Designing an antibody Fv against a bacterial MmcQ/YjbR family protein

How does an antibody grip a surface where greasy side chains lie among charged ones? This largely helical site on a bacterial MmcQ/YjbR family DNA-binding protein mixes methionine, leucine and alanine with acids and arginines. Covering the nonpolar groups pays, but stripping water from a neighbouring charge is costly unless that charge finds a partner.

Target sequence: MTFDDVCAIALAWPGVERGASYGTPALKVKGKMLTRLREDGGTLVMPGVGVDEREMLIEAEPEVFHVTPHYRDWPIVLMHLAKADPRAVEALLLRRWRAVAPKRLVKDFDAAKG

Starting Fv: VH: QVQLVQSGAEVKKPGSSVKVSCKASGGTFLFYTISWVRQAPGQGLEWMGWIFPLYGGRNYAQKFQGRVIITADESSNTAYMELNSLKSEDTAVYYCAKKEFYDSEADSGRSINALDIWGQGTMVTVSS VL: DIVLTQTPLSLPVSLGDQASISCRSSQSLLNRDGNTLLHWYLQKPGQSPKLLIYKASNRFSGVPDRFSGSGSGTDFTLKISRVEAEDLGVYFCSQDVSPKSYTFGAGTKLELK

Modelled complex:
């Protein structure tokens, strides 16, 4: 999948906009970063993934999930978009959105879903 | 609500194999990791390994490497644990339990990432 | 493997008592992002384990507020402020710092005097 595919997923959620972070394309909600593309153009920076969860994801699918020394101490996993499953990207992004979006938006979104 | 239902009790001879099933209902099976944990009579809990059905990745505890095979069938939402070359010390209750990596507390976005729902257990007795 | 040592192994109580169960780890359970990967379970007689506390101090959904977890590093405590009959059983601590090795304490049996 591409970063445009990632955008198509997340832009469906309240308050999500395209932007930039650290000089690369990003998705944000009310100024807070959901995710961004790395400089290589093919790697997604996925915040909101604890080190414990990251280690299990890397063990489960090392062709998709990885981490570099720069991110090692942060709750972040890196995802190779070429091999990423859209269902995993959507699930992780929605969780990130719930964590950083204004609480009113999250509450209204959850009420509409049922 | 998520439930894990396991296959029934089994009696086995030494040197044989057992295959225990764990069927998930509720939630999204692909987003679970399914762990297998056993408990010998009067003993504590011992982790055997896990599978992540979405990616097909799996991991086995070192003690069981080479004897355990953990699989999953997405079409039936069922995980399986097969233990080979059974010995009397393999007599135990075998549990499946799940983690859900894409779930979070409502307001924090923090994952639980713990074995939160367990199956009812399957007694496996190995005797001559 | 990380060894978890629970004390006591048996804890006789009367209903309404406060109970305190200790878990000590052979190494720190603090991961790189500041989370502490210790969890508490209750196994009632004839039942499977049920999650009570995750990541040292967070009550799982539906767990009564009489249960609380505390501690960091290597020393952890589960407290029950007022023991009820439904709380009887075996309590386990567990850790999952590495995806390759989950371990459990030996258990603490909470039982009536």
């Amino acid at each position: 999948m591409t970063f445009d595919d990632v955008c198509a997923i997340a832009l469906a959620w309240p308050g999500v906009e395209r932007g930039a972070s650290y000089g690369t394309p990003a998705l944000k909600v009310k100024g807070k970063m959901l995710t961004r593309l790395r400089e290589d153009g093919g790697t997604l920076v996925m915040p909101g993934v604890g080190v414990d969860e990251r280690e299990m994801l890397i063990e489960a699918e090392p062709e998709v999930f990885h981490v570099t020394p720069h991110y090692r101490d942060w709750p972040i996993v890196l995802m190779h978009l070429a091999k990423a499953d859209p269902r995993a990207v959507e699930a992780l992004l929605l969780r990130r959105w719930r964590a950083v979006a204004p609480k009113r938006l999250v509450k209204d979104f959850d009420a509409a879903k049922g | 609500q998520v439930q894990l239902v396991q296959s029934g009790a089994e009696v086995k001879k030494p040197g044989s194999s057992v295959k225990v099933s764990c069927k998930a209902s509720g939630g999204t099976f692909l987003f679970y990791t399914i762990s297998w944990v056993r408990q010998a009579p009067g003993q504590g809990l011992e982790w055997m390994g896990w599978i992540f059905p979405l990616y097909g990745g799996r991991n086995y505890a070192q003690k069981f490497q080479g004897r355990v095979i953990i699989t999953a069938d997405e079409s039936s939402n069922t995980a399986y644990m097969e233990l080979n070359s059974l010995k009397s010390e393999d007599t135990a209750v075998y549990y499946c339990a799940k983690k859900e990596f894409y779930d979070s507390e409502a307001d924090s976005g923090r994952s639980i990432n713990a074995l939160d729902i367990w199956g009812q257990g399957t007694m496996v007795t190995v005797s001559s | 493997d990380i060894v978890l040592t629970q004390t006591p192994l048996s804890l006789p109580v009367s209903l309404g008592d406060q109970a305190s169960i200790s878990c000590r780890s052979s190494q720190s359970l603090l991961n790189r992002d500041g989370n502490t990967l210790l969890h508490w379970y209750l196994q009632k007689p004839g039942q499977s384990p049920k999650l009570l506390i995750y990541k040292a101090s967070n009550r799982f959904s539906g767990v009564p507020d009489r249960f609380s977890g505390s501690g960091s590093g290597t020393d952890f405590t589960l407290k029950i402020s007022r023991v009820e009959a439904e709380d009887l059983g075996v309590y386990f601590c567990s850790q999952d710092v590495s995806p390759k090795s989950y371990t459990f304490g030996a258990g603490t049996k909470l039982e009536l005097k």

Binder residues carry the label HC or LC, for heavy or light chain, and all others belong to the target. Numbering runs sequentially along each chain. Every structure and binding change here is a computational prediction, not an experimental observation.

Does the HC S108F candidate show enhanced affinity over the starting design?

Result: No, predicted affinity is comparable. Neither serine nor phenylalanine at this CDR-H3 position keeps steady contact with the target, so the ring probably has nothing to cover. The starting design stays.

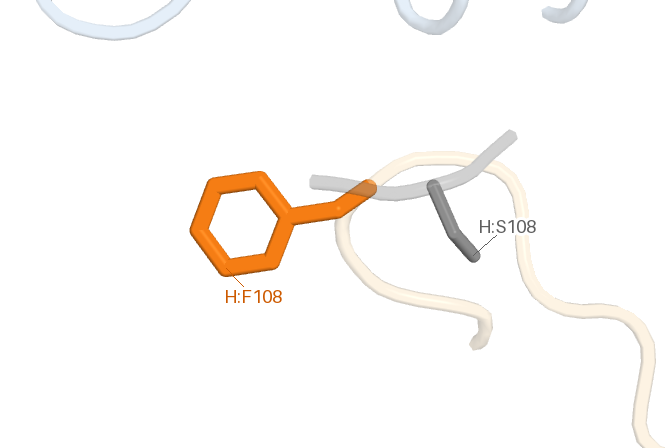
HC S108F, with the old side chain gray and the new one orange; target residues, blue in close-ups, are too distant to appear. Dashes in these pictures mark polar contacts in a single prediction; the discussion ignores those that don't recur across predictions.

What does HC G57A + LC D96N do to binding?

Result: It greatly impairs predicted binding. HC Gly57 in CDR-H2 only grazes target Ala60, and LC Asp96 in CDR-L3 has no lasting target contact. The candidate cannot be placed reliably on the target, and the contacts do not explain the loss.

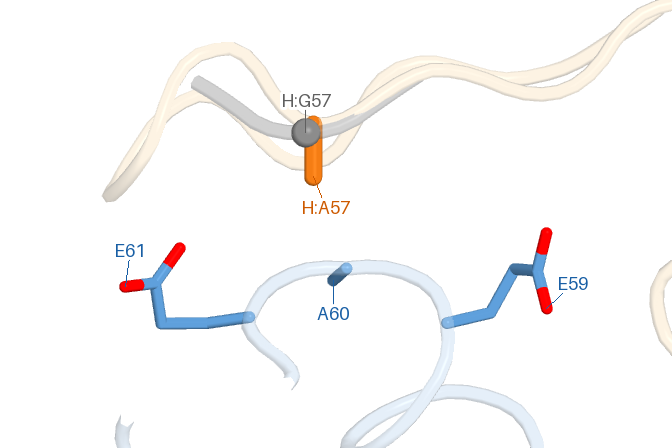
HC G57A, laid onto the earlier pose, near target Glu59, Ala60 and Glu61.

If the starting design acquires HC F52S, which way does binding move?

Result: Downward, by prediction. HC Phe52 in CDR-H2 rests against target Leu57 and Ala60, and with serine no dependable pose emerges. A small polar side chain presumably cannot cover this nonpolar stretch of helix.

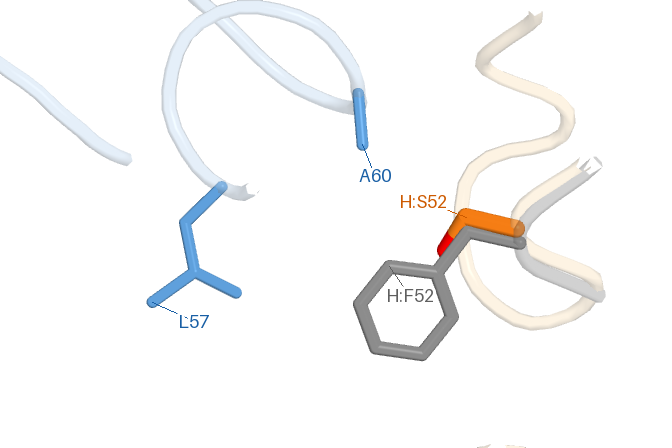
HC F52S, laid onto the earlier pose, with target Leu57 and Ala60.

What is the net effect of HC G57V + LC L37Y + LC P99H?

Result: A net loss in modelled binding. HC Val57 reaches target Ala60, but LC Tyr37 in CDR-L1 only brushes Asp52, which the leucine pressed against. In CDR-L3, LC His99 meets Asp52 in place of Glu55 and Met56. The pose shifts, and HC Trp50 and HC Phe52 both leave Ala60. No single replacement can be blamed.

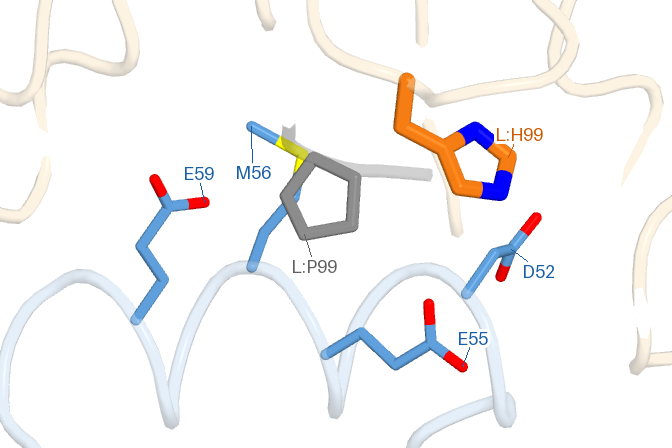
LC P99H with target Asp52, Glu55, Met56 and Glu59.

Is HC W50D + LC R32K + LC D33Y likely to strengthen binding?

Result: No, it is predicted to weaken it sharply. HC Trp50 in CDR-H2 covers target Met56, Glu59 and Ala60. In CDR-L1, LC Arg32 forms a salt bridge with Asp73, and LC Asp33 hydrogen-bonds to the Val51 backbone. The candidate has no reliable pose. Trading a broad ring for an acid beside Glu59 is one plausible cause among several.

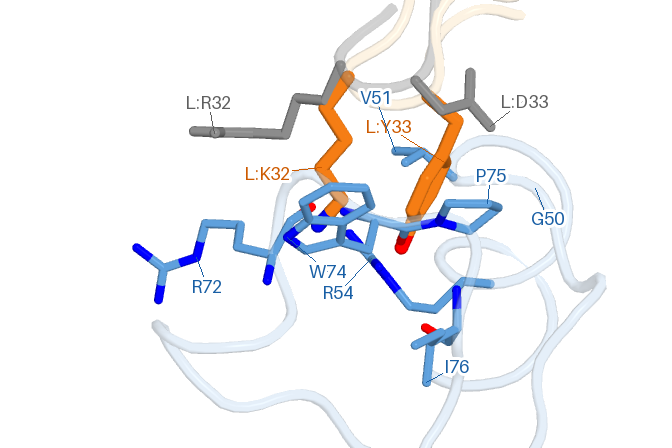
LC R32K + LC D33Y, laid onto the earlier pose, near target Val51, Arg54 and Arg72.

Is binding diminished in the HC Y102R + HC S104D + LC D33N candidate?

Result: No, predicted binding is enhanced. In CDR-H3, HC Tyr102 lies against target Ala91 and Leu92, whereas HC Arg102 forms a salt bridge with Glu53, despite sitting close to Arg95. HC Asp104 makes no steady contact, where the serine grazed Arg95. LC Asn33 still touches Val51, hydrogen-bonds to Glu55 and removes a negative charge beside Asp52. Better charge matching may explain the gain, though the pose also shifts. All three replacements go forward in the best design so far.

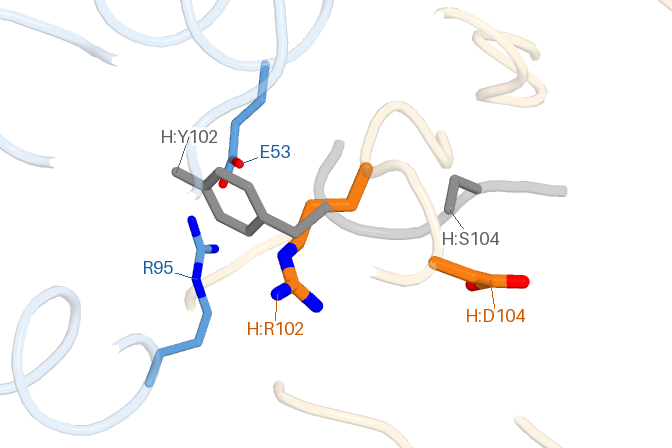
HC Y102R + HC S104D with target Glu53 and Arg95, the old binder laid onto the new pose.

Does HC L54M enhance affinity over the best design so far?

Result: No, computed affinity is diminished. HC Leu54 in CDR-H2 touches target Ala88 and Leu92; methionine keeps Ala88 but trades Leu92 for Arg87. Next door, HC Tyr55 loses Val64 and its hydrogen bond to the Asp85 backbone. The branched leucine may seat this loop better.

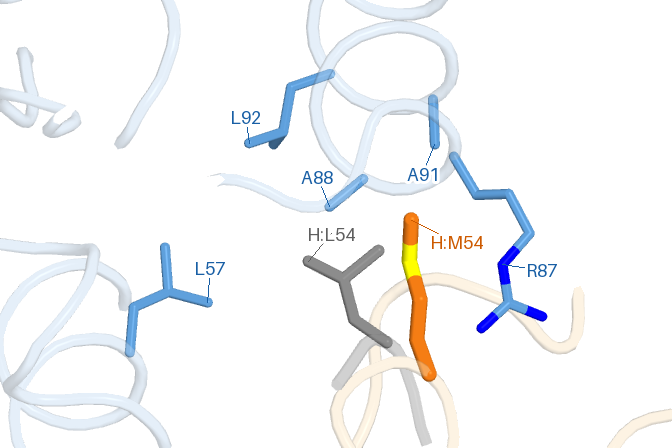
HC L54M among target Arg87, Ala88, Ala91 and Leu92.

How does HC Y55F + HC F101Y + HC R102Q affect binding?

Result: It impairs modelled binding. HC Phe55 stays against target Glu61, Phe65 and Ala88 but loses the hydrogen bond to Asp85. HC Gln102 exchanges the Glu53 salt bridge for a hydrogen bond to the Gly48 backbone, while HC Tyr101 in CDR-H3 keeps the phenylalanine's partners. Either lost polar interaction could matter.

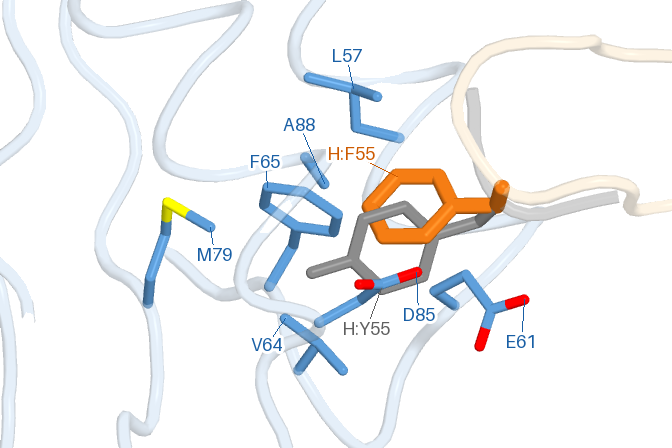
HC Y55F with target Leu57, Glu61, Phe65, Asp85 and Ala88.

Suppose the best design so far acquires HC R102Y + HC N113T: where does binding go?

Result: Steeply downward, the prediction says. HC Tyr102 touches target Arg95 but cannot form the salt bridge to Glu53. HC Thr113 in CDR-H3 contacts Asp52, as the asparagine does. The missing charge pair is a reasonable suspect, although the two replacements are not separated.

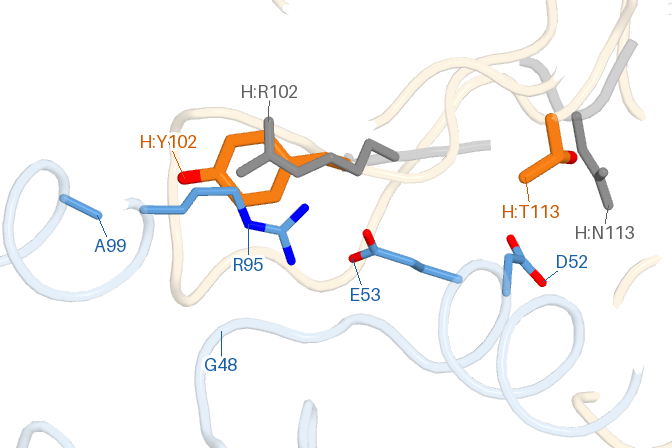
HC R102Y + HC N113T with target Asp52, Glu53 and Arg95.

What is the net effect of HC Y55G + LC N33Q?

Result: A large net loss in predicted binding. HC Tyr55 spans target Glu61, Val64, Phe65, Asp85 and Ala88, a surface that glycine scarcely reaches. LC Gln33 keeps Val51 but loses the hydrogen bond to Glu55, and the bridge from HC Arg102 to Glu53 also disappears. Removing the ring probably contributes by leaving nonpolar surface uncovered.

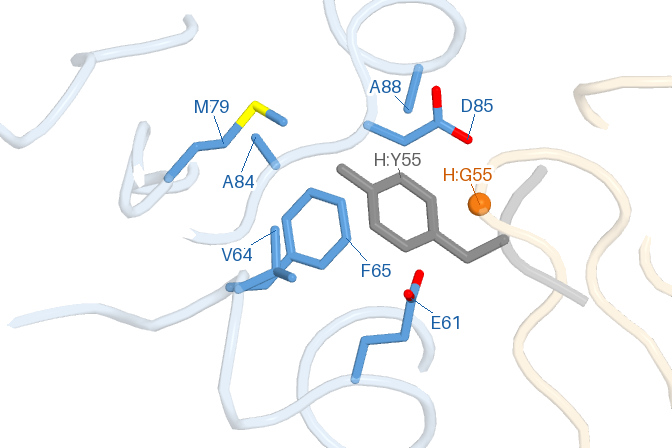
HC Y55G with target Glu61, Val64, Phe65, Asp85 and Ala88.

Is HC F31Y + HC D104S likely to strengthen binding?

Result: Yes, stronger binding is expected. In CDR-H1, HC Phe31 touches target Ala91, Leu92 and Arg95, while tyrosine keeps only Arg95. The restored HC Ser104 just brushes Pro75. The explanation may lie in a shifted pose: the backbone of HC Leu30 now hydrogen-bonds to Arg95, HC Thr33 meets Met56 and HC Phe52 reaches Glu53, though HC Leu54 leaves Ala88 and Leu92. This candidate becomes the best design so far.

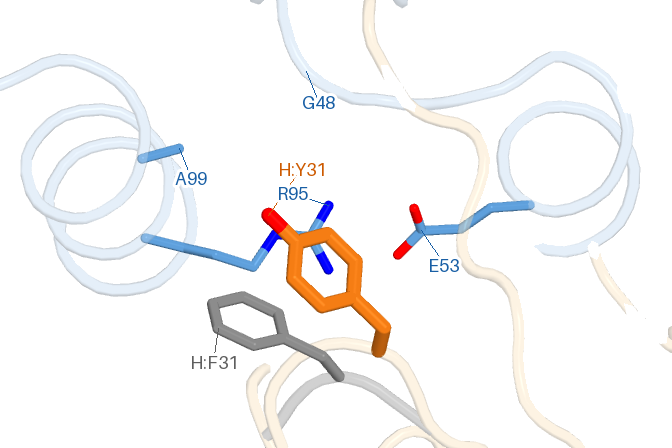
HC F31Y with target Gly48, Glu53, Arg95 and Ala99, the old binder laid onto the new pose.

Is binding diminished by HC Y31F alone?

Result: Yes, computed binding is diminished. HC Phe31 regains target Ala91 and Leu92, but the pose shifts, and the new contacts of HC Leu30, HC Thr33 and HC Phe52 vanish. Only a hydroxyl differs, so this candidate isolates the value of the tyrosine. That polar group may favor the newer pose by making the ring less suited to the nonpolar patch.

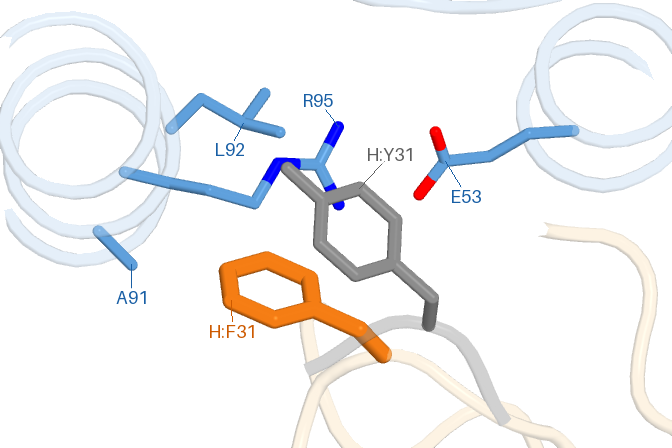
HC Y31F with target Ala91, Leu92 and Arg95, the old binder laid onto the new pose.

Does HC L30T + HC Y31F + HC E105S show enhanced affinity over the best design so far?

Result: No, predicted affinity is greatly diminished. HC Thr30 loses the leucine's hold on target Arg95, and HC Ser105 in CDR-H3 gives up the glutamate's salt bridge with Arg96. HC Phe31 again reaches Ala91 as the pose shifts, and HC Tyr55 loses a hydrogen bond to Glu53. The other replacements appear to add to the cost of removing the hydroxyl.

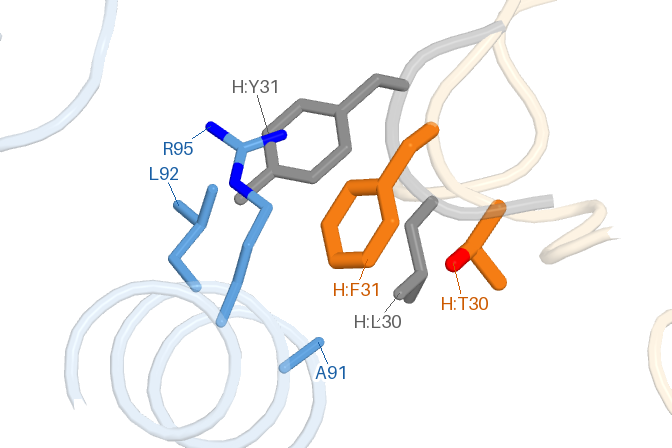
HC L30T + HC Y31F with target Ala91, Leu92 and Arg95, the old binder laid onto the new pose.

What does HC G57P do to binding?

Result: It enhances predicted binding. Where glycine skims target Ala60 and Glu61, HC Pro57 nestles against Leu57, Glu61 and Phe65. Its compact ring probably covers nonpolar surface, and it may also stiffen CDR-H2. Elsewhere, HC Ser104 settles onto Pro75 and LC Pro99 onto Glu55, while HC Thr33 leaves Met56. The proline is carried forward.

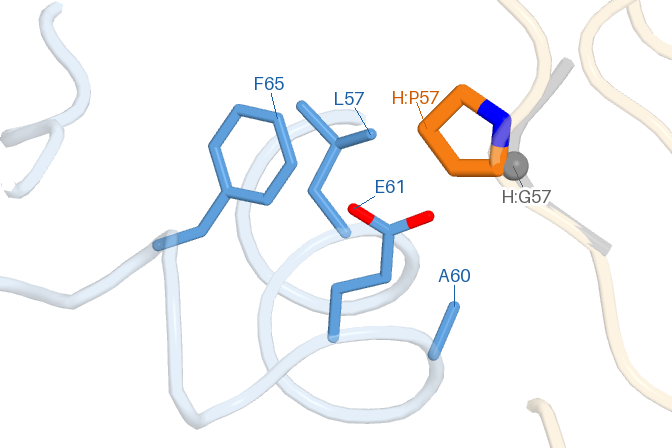
HC G57P with target Leu57, Ala60, Glu61 and Phe65.

If that design acquires HC Y55W + HC P57R, which way does binding move?

Result: Far downward, as modelled. HC Trp55 touches a wider nonpolar patch but loses the tyrosine's hydrogen bond to target Glu53. HC Arg57 forms a salt bridge with Glu61 while abandoning Leu57 and Phe65, and LC Asn33 loses a hydrogen bond to Asp52. Apparently a larger ring and new charge pairing do not repay those losses.

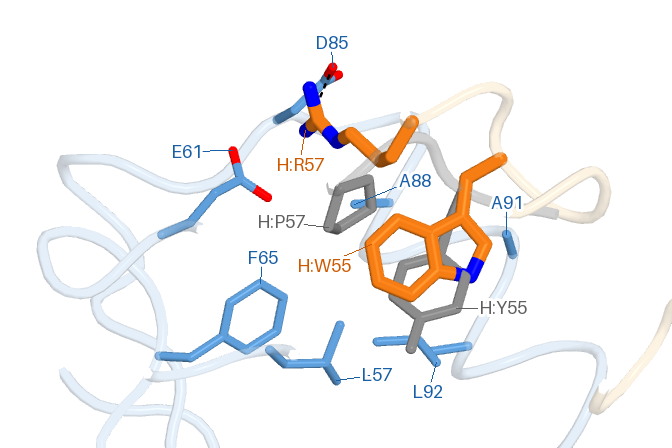
HC Y55W + HC P57R with target Leu57, Glu61, Phe65, Ala88 and Leu92.

What is the net effect of HC P57K + LC R32K + LC P99L?

Result: A large net loss in computed binding. HC Lys57 only grazes target Ala60 and Glu61, giving up the proline's close fit. LC Lys32, like the arginine in the best design so far, hardly reaches the target. LC Leu99 gains a backbone hydrogen bond to Glu59 but leaves Glu55. The pose shifts, parting HC Leu30 from Arg95 and HC Trp50 from Met56, so the damage seems to spread beyond the replaced positions.

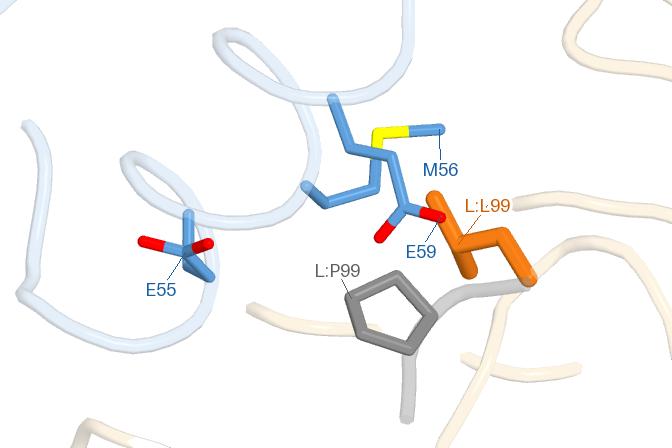
LC P99L with target Glu55, Met56 and Glu59.

Is HC F101D + HC D103R + LC N35Y likely to strengthen binding?

Result: No, much weaker binding is predicted. HC Phe101 lies against target Glu53, whereas aspartate keeps no steady contact, perhaps because the two acids repel. HC Arg103 in CDR-H3 trades a faint contact with Ala99 for one with Arg95, and LC Tyr35 in CDR-L1 loses a light touch on Asp52. None of these replacements is kept.

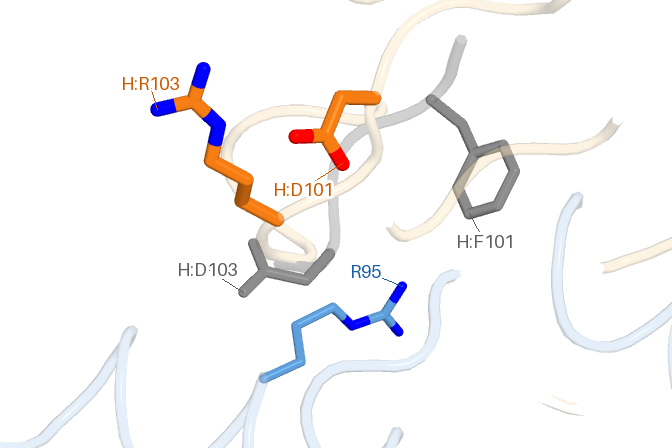
HC F101D + HC D103R with target Arg95, the old binder laid onto the new pose.

The best design overall carries HC F31Y + HC G57P + HC Y102R + LC D33N, and it is predicted to bind far better than the starting Fv.

Final Fv: VH: QVQLVQSGAEVKKPGSSVKVSCKASGGTFLYYTISWVRQAPGQGLEWMGWIFPLYGPRNYAQKFQGRVIITADESSNTAYMELNSLKSEDTAVYYCAKKEFRDSEADSGRSINALDIWGQGTMVTVSS VL: DIVLTQTPLSLPVSLGDQASISCRSSQSLLNRNGNTLLHWYLQKPGQSPKLLIYKASNRFSGVPDRFSGSGSGTDFTLKISRVEAEDLGVYFCSQDVSPKSYTFGAGTKLELK

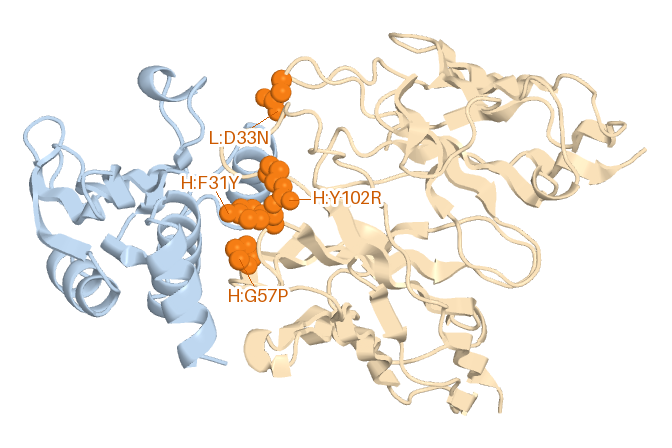
The final complex, with the target pale blue, the binder pale orange and the side chains that differ from the start as orange spheres.

What, then, does this target want? The predictions favor an aromatic and nonpolar CDR-H2. HC Trp50 and HC Phe52 together cover target Met56, Leu57 and Ala60, HC Leu54 meets Ala91 and Arg95, and the compact HC Pro57 fits against Leu57 and Phe65. HC Tyr55 suits both sides of the site's chemistry, touching Leu57, Ala88 and Leu92 while hydrogen-bonding to Glu53. In CDR-H1, HC Tyr31 is preferred to phenylalanine, in a pose where the HC Leu30 backbone also holds Arg95.

Around the target's acids, the predictions favor neutral or positive partners: LC Asn33 and HC Asn113 at Asp52, HC Phe101 at Glu53, LC Pro99 along Glu55 and Met56, and LC Lys100 at Glu59. HC Arg102 is retained too, but its benefit is never isolated, and its earlier salt bridge is not among the final contacts.

Single replacements argue against serine at HC 52, methionine at HC 54 and phenylalanine at HC 31. Combined replacements warn, less decisively, against acids at HC 50 or HC 101, long charged side chains at HC 57, and giving up HC Tyr55. An added contact or salt bridge appears to be worth little if it unseats the rest of the interface.